Nanobody substitutions against an Actinomycetes HIT domain-containing protein

Target sequence: MTGGECYACAREGEFERLPAYERIAADEHWRVVHAVDCALPGWLVLLPRRHLESMAELSDAEAASLGVWQVRLARALAVVTGCRKAYVAQFGEAEGFAHVHFHVVPRGEEWPVEWRGPRVFGLLGAGERAVPVERMEELAGRLAAVLGE

Starting nanobody (VHH): EVQLLESGGGEVQPGGSLRLSCAASGFSLSDAVSSWYRQAPGKQREWVSTITLFGGTEYAESVKGRFTISRDNAKNTLYLQMSSLRAEDTAVYYCATRVLDSLYFPLVPGQTYWGQGTLVTVKP

Predicted starting complex, target first:
Amino acid sequence: MTGGECYACAREGEFERLPAYERIAADEHWRVVHAVDCALPGWLVLLPRRHLESMAELSDAEAASLGVWQVRLARALAVVTGCRKAYVAQFGEAEGFAHVHFHVVPRGEEWPVEWRGPRVFGLLGAGERAVPVERMEELAGRLAAVLGE
Amino acid sequence: EVQLLESGGGEVQPGGSLRLSCAASGFSLSDAVSSWYRQAPGKQREWVSTITLFGGTEYAESVKGRFTISRDNAKNTLYLQMSSLRAEDTAVYYCATRVLDSLYFPLVPGQTYWGQGTLVTVKP
């Protein structure tokens, strides 16, 4: 699939011009983005830079670092946000939104039950309640510093 | 086609109660994050309450303890139960929704769909 048919690929094609929160960290295979339209500061998305619509399409090289990235992000979130847990999940259904991506979500310790587990996805689609760009840039800088060490 | 239609507004005395309804069509409320907003004359629209995909609720501080958001998935209808109404609650109330398909792909902003609004007037 070309970048013009996939939102993630279109943004990848502009990598050098992306804001810091869309390129918190990256290597040959993976890119880390702060979620947009999201009420939760520190909600990260880990995605392969190559267009894939199923985990089964990951190369062995891509797969070899996936778990390491997920743990690195969980550790970085613990430092930056103070969370003691992170959720990891993968979904991709709709046309144009099927590019493989992993949510890495800092779990607050005193969250009500309606925010826990899969219910955390209710914090997406936040509109006016979304984390503002300035805060995402601030978090991106802190996360990038932790991840770069 | 996504459509949202509010009803249930009207005039009420201070301390009174009203229940607003928002009938949804073209999508299922069980697949969406839904909210109420309000706009008083001459003011900017402000967020009132949100019900998340799995029923979690959040409220603006000004309405906490007085307003309750809920939904009935069988009727595809969102509700706002308002109690202990005050003059400052006078506003046009709007329902708003964001559909699930964009919710799992938070690399781009989702789309918000709005109703036309229903007027609530709390008499002085």

The site on this HIT domain protein combined a largely hydrophobic surface, including Val33, Val45, Phe91, Phe97, Phe121 and Leu124, with His101, His103 and the charged Asp37, Glu128 and Arg129. The nanobody's CDR3 covered most of it, CDR2 met the target helix around Gly122, and the framework lay against target Glu128 and Arg129. Numbering is sequential along each chain and follows no antibody scheme.

All structures and outcomes here were computed, and none was tested experimentally. Each variant was made from, and compared with, the working design, meaning the best one up to that point.

1. Changing proline 106 to methionine in CDR3 was disfavored by the calculation. The proline had rested against target Ala35, His103 and Leu124, with its backbone hydrogen-bonded to that of target Val36. With methionine, no reliable binding pose emerged. The compact ring probably both fitted this spot and held the loop in shape.

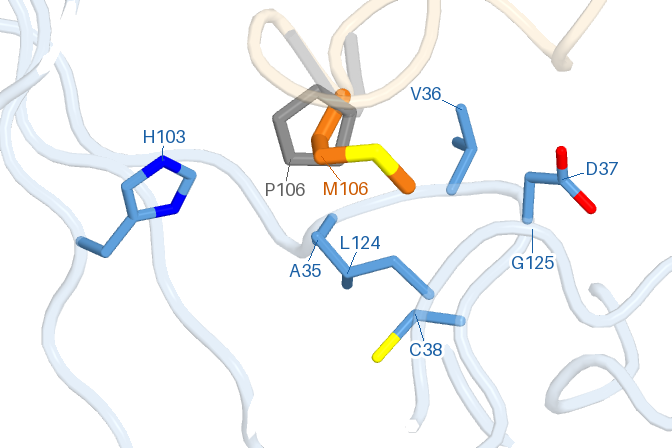
Binder proline 106 (old side chain, gray) to methionine (new, orange), with target residues including Ala35, Val36 and His103 in blue. Throughout, dashed lines are the polar contacts of just the one model drawn; the text follows the consensus of the predictions, so the two can differ.

2. The calculation disfavored tyrosine 104 to glycine in CDR3. The tyrosine ring had packed against target Phe91 and Phe121, while its backbone hydrogen-bonded to target His101 and His103. The variant could not be placed with confidence, plausibly because glycine removed the aromatic packing and loosened the backbone.

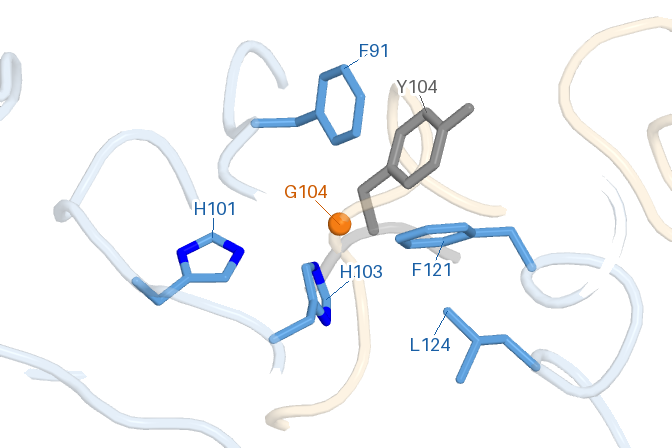
Binder tyrosine 104 to glycine, beside target Phe91, His101, His103 and Phe121.

3. Threonine 52 to asparagine in CDR2 was favored and entered the working design. Threonine had simply packed against target Gly122. Asparagine kept that contact and added a hydrogen bond to the glycine's backbone, the only polar handle a glycine offers. This apparently outweighed the loss of packing between binder Leu103 and target Leu124.

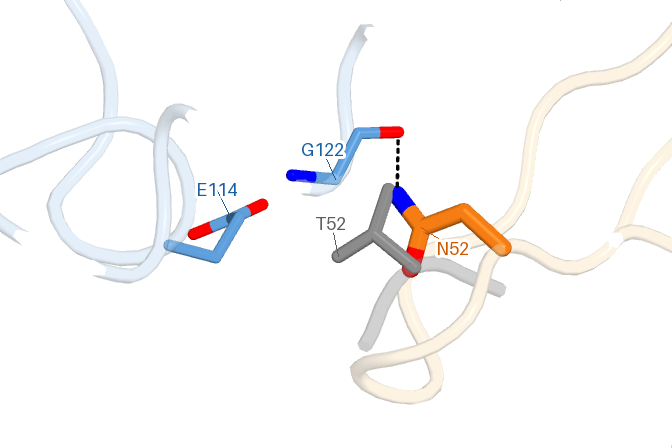
Binder threonine 52 to asparagine, near target Glu114 and Gly122.

4. Asparagine 52 to alanine, combined with leucine 103 to isoleucine in CDR3, was disfavored. Alanine lost the hydrogen bond and only grazed target Gly122. Leucine had lightly touched target Phe121 and Leu124, and isoleucine brushed only the latter. The clearer loss was at position 52, but this variant could not separate the two effects.

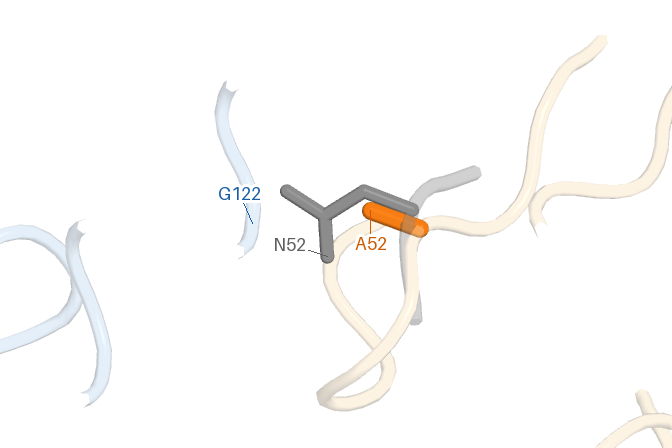
Binder asparagine 52 to alanine in the double variant, beside target Gly122.

5. Made alone, asparagine 52 to alanine was also disfavored. The hydrogen bond and close fit to target Gly122 again disappeared. Binder Phe54 shifted from target Phe121 and Gly122 to Pro118, and binder Leu103 regained its packing on target Leu124. Removing the amide was therefore enough to hurt, and Asn52 stayed.

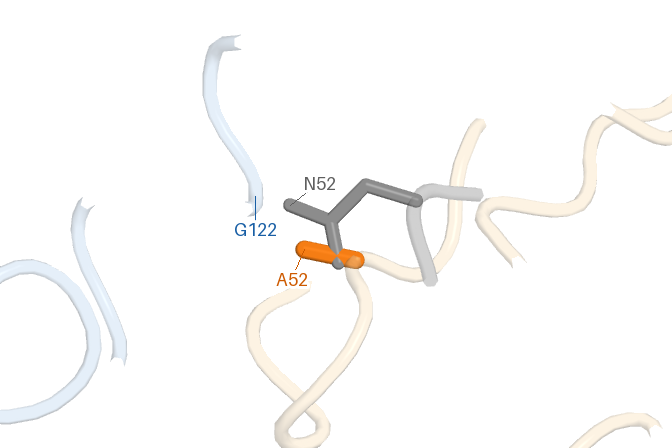
Binder asparagine 52 to alanine as a single substitution, beside target Gly122.

6. Proline 106 to tryptophan was disfavored by the calculation. Where proline had fitted among target Ala35, His103 and Leu124, the much larger indole gave no trustworthy pose. Extra hydrophobic surface seemed a poor exchange for proline's small size and restricted backbone.

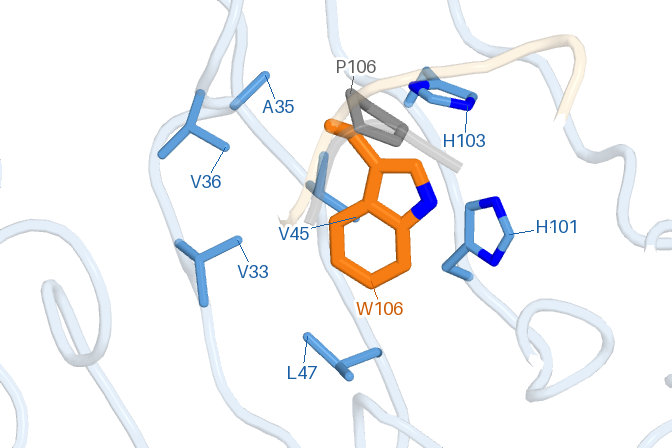
Binder proline 106 to tryptophan, among target Val33, Ala35, Val45 and His103.

7. Serine 102 to methionine in CDR3 was neither favored nor disfavored, so serine was retained. Both side chains lay against target Phe97. Methionine often pairs well with aromatic rings, but here its extra length found no additional partner.

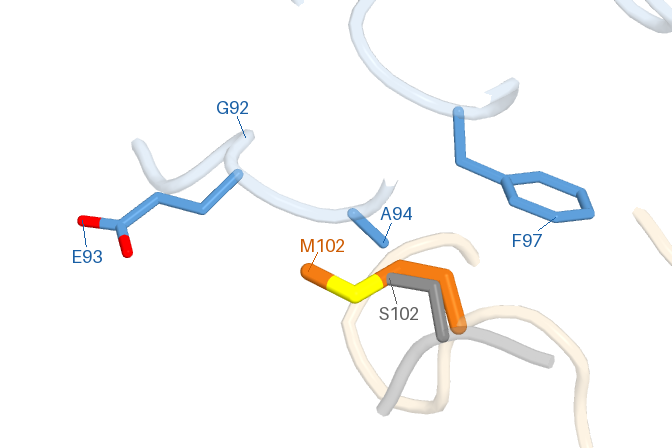
Binder serine 102 to methionine, near target Glu93, Ala94 and Phe97.

8. Arginine 98 to glycine, at the start of CDR3, was strongly disfavored. The arginine had formed a salt bridge with target Asp37 and lain against that residue and target Gly125 and Gly127. Without it, the nanobody's placement became uncertain. Charge pairing, packing and backbone restraint were all removed together, and each may have contributed.

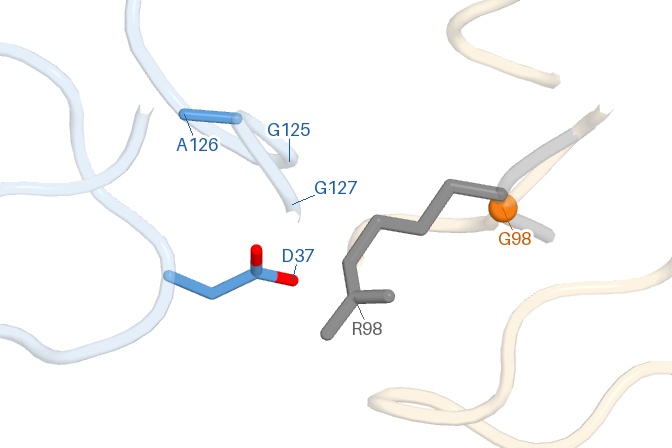
Binder arginine 98 to glycine, laid onto the earlier design's pose, with target Asp37, Gly125 and Gly127.

9. Changing phenylalanine 105 to isoleucine in CDR3 was disfavored. Isoleucine reached the same target residues, Phe97 and His101, but binder Asp101 lost its contact with that phenylalanine. A new salt bridge from binder Arg45 to target Glu128 did not compensate. A flat ring probably suited these two aromatic partners better than a branched chain did.

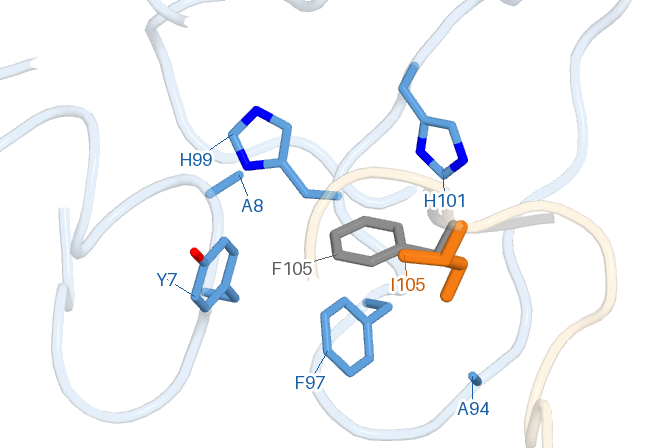
Binder phenylalanine 105 to isoleucine, near target Tyr7, Phe97 and His101.

10. Proline 106 to glycine was disfavored as well. Glycine could in principle have kept the backbone hydrogen bond to target Val36, yet no dependable complex was predicted. Since both larger and smaller replacements had fared worse, crowding alone was an unlikely explanation. Proline's particular shape and rigidity fitted all three results better.

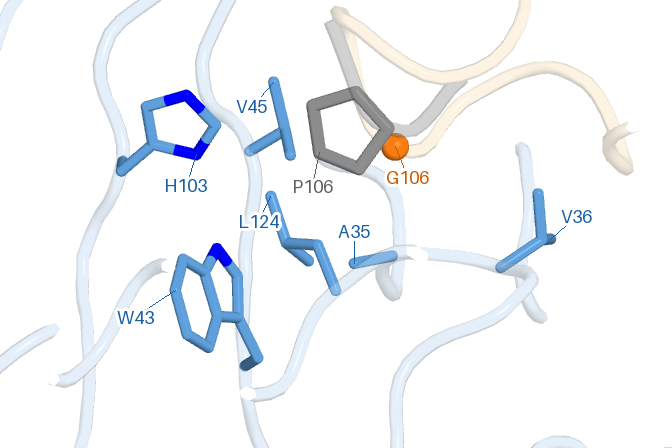
Binder proline 106 to glycine, with target Ala35, Val36, His103 and Leu124.

11. Valine 33 to threonine in CDR1 and glutamine 111 to arginine in CDR3 were favored as a pair, and both were carried forward. Valine had packed on target Gly125, whereas threonine only skimmed it and target Leu124. Neither residue at 111 touched the target consistently. Elsewhere, target Glu128 exchanged packing with binder Tyr37 for a salt bridge with binder Arg45. The contacts at the substituted positions did not explain the gain, and neither substitution could take the credit from this comparison.

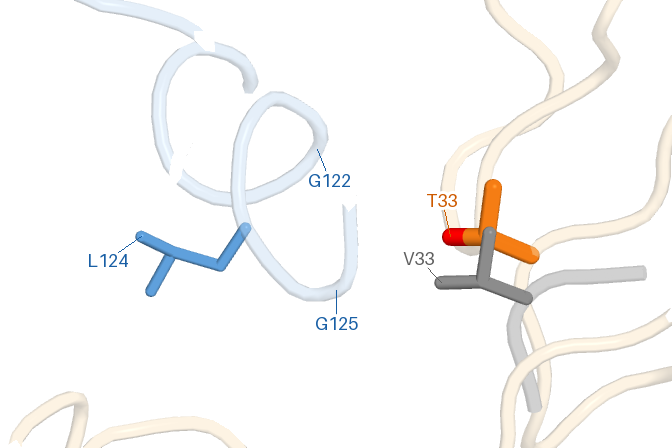
Binder valine 33 to threonine, near target Gly122, Leu124 and Gly125.

12. Tyrosine 104 to isoleucine together with phenylalanine 105 to threonine was strongly disfavored. Position 104 kept target Phe121 and picked up Leu124, but lost Phe91, Glu93 and its backbone hydrogen bonds to target His101 and His103. Position 105 kept target Phe97 and His101 but lost Tyr7. Binder Asp101 and Ser102 also came off target Phe97, and binder Arg98 no longer packed on target Asp37, although binder Tyr37 returned to target Glu128. Two adjacent beta-branched residues in place of the rings may have distorted the wider loop.

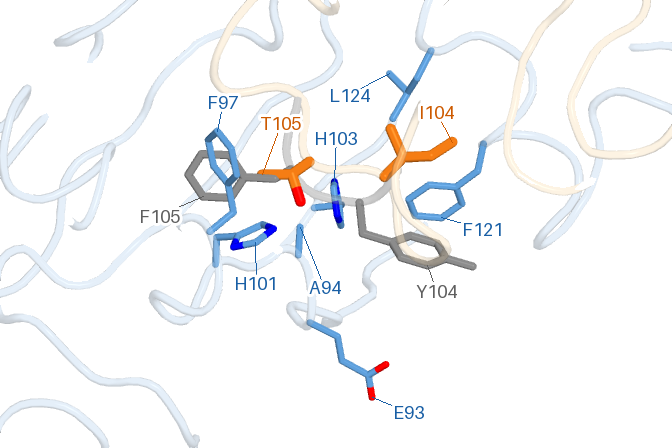
Binder tyrosine 104 to isoleucine and phenylalanine 105 to threonine, among target Phe97, His101, His103 and Phe121.

13. Aspartate 101 to proline in CDR3 was favored by the calculation and joined the working design. Both residues packed against target Phe97, but with proline, binder Leu100 and Leu103 also settled onto target Leu124. A nonpolar ring is a more natural neighbor for phenylalanine than a carboxylate, and it may also have steadied the loop in a shape that presented the leucines.

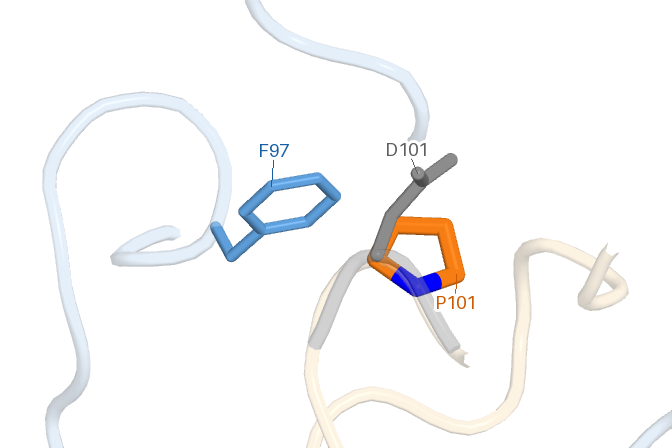
Binder aspartate 101 to proline, against target Phe97.

14. Tyrosine 104 to phenylalanine made no appreciable difference, and tyrosine stayed. Phenylalanine gave up target Glu93 but preserved the packing on target Phe91 and Phe121 and the backbone hydrogen bonds to the target histidines. This suggested that the ring mattered and the hydroxyl was dispensable.

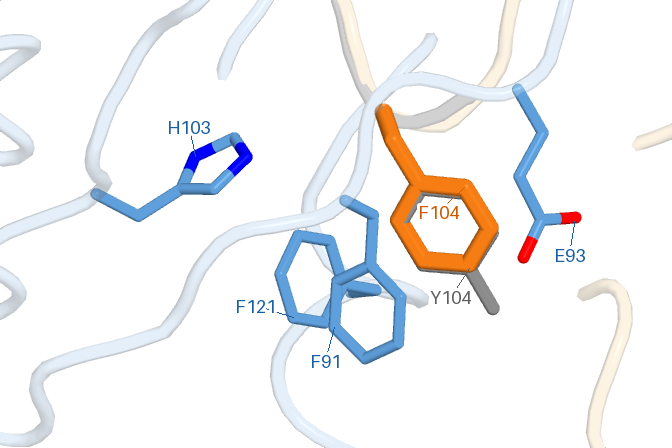
Binder tyrosine 104 to phenylalanine, with target Phe91, Glu93, His103 and Phe121.

15. With glutamate 58 to aspartate in CDR2, the calculation showed no preference, so glutamate was kept. Either acid formed the salt bridge with target Arg129, whose long, flexible side chain could presumably accommodate the shorter partner.

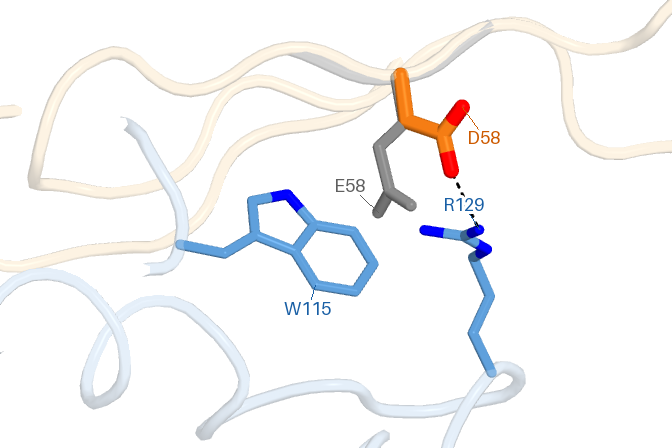
Binder glutamate 58 to aspartate, near target Trp115 and Arg129.

16. Glycine 56 to lysine in CDR2 was disfavored. Glycine had scarcely reached target Glu114, while lysine packed against both Glu114 and Trp115 without forming a salt bridge. The added contacts did not account for the result. Possibly the turn needed glycine's backbone freedom, or the charge was partly buried without a good partner.

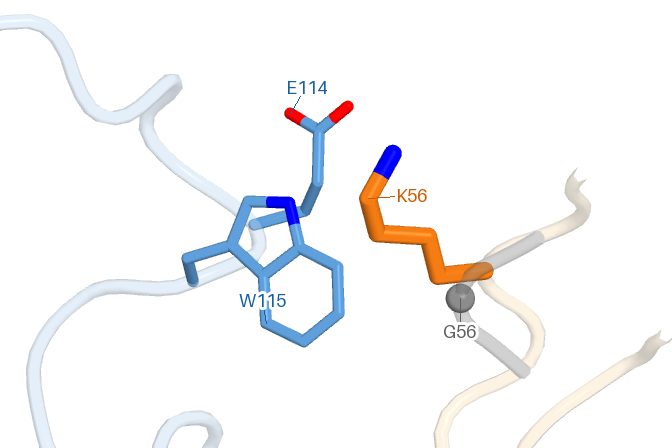
Binder glycine 56 to lysine, beside target Glu114 and Trp115.

17. Returning threonine 33 to valine in CDR1 was essentially neutral, and threonine remained. Both residues made only glancing contact with target Leu124 and Gly125, though binder Leu103 lost its packing on that leucine. This hinted that the gain in variant 11 owed more to binder Arg111, but that substitution was never tested alone and the background had since changed.

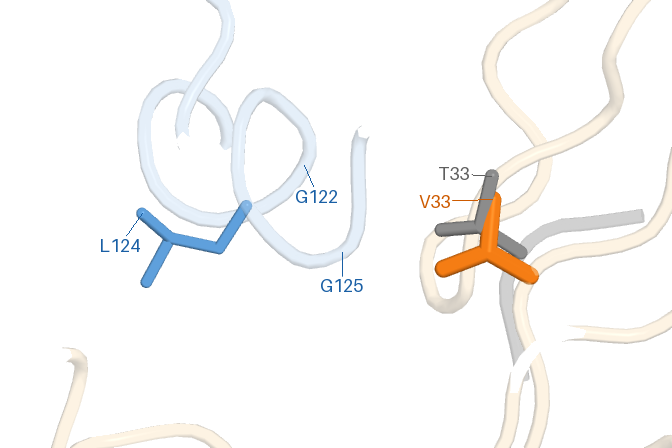
Binder threonine 33 to valine, near target Gly122, Leu124 and Gly125.

The best design overall was variant 13, which carried Thr33, Asn52, Pro101 and Arg111. It was strongly favored over the start, and its interface was predicted with confidence.

Final sequence: EVQLLESGGGEVQPGGSLRLSCAASGFSLSDATSSWYRQAPGKQREWVSTINLFGGTEYAESVKGRFTISRDNAKNTLYLQMSSLRAEDTAVYYCATRVLPSLYFPLVPGRTYWGQGTLVTVKP

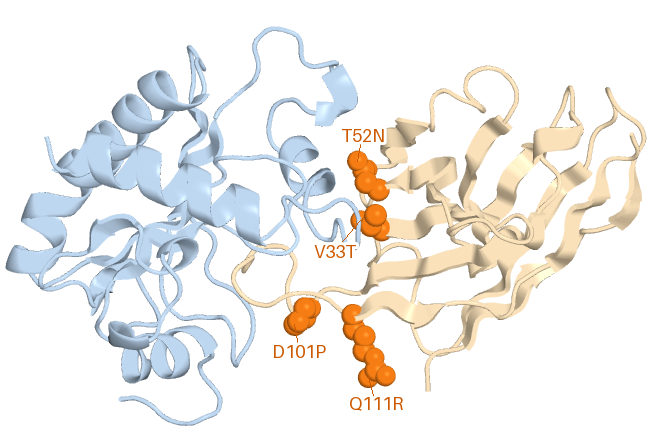
The final complex, with the target in pale blue, the binder in pale orange and the side chains that differ from the start as orange spheres.

Against this target, the predictions favored a well-restrained, largely hydrophobic CDR3. They preferred arginine at binder position 98 to pair with target Asp37, proline at 101 against target Phe97, and proline at 106 beside target Ala35 and His103. Aromatic rings were preferred in between: tyrosine or phenylalanine at binder 104 for target Phe91 and Phe121, and phenylalanine at 105 for target Tyr7, Phe97 and His101. Binder Leu107 through Gly110 extended this interface but were never varied.

In CDR2, the predictions favored asparagine at 52 against target Gly122, although its hydrogen bond was not evident in the final model, and accepted either acid at 58 opposite target Arg129. Binder Arg45, Trp47 and Phe54 supplied further contacts whose importance went untested. Binder positions 33 and 102 tolerated the alternatives tried, and any benefit from Arg111 appeared to be indirect.

The binder changes to avoid, by these calculations, were stripping Arg98 or Asn52 of their polar groups, replacing Pro106, trading the rings at 104 and 105 for small or branched side chains, and putting lysine at 56. Where a much larger side chain was tried, the added bulk did not improve predicted binding.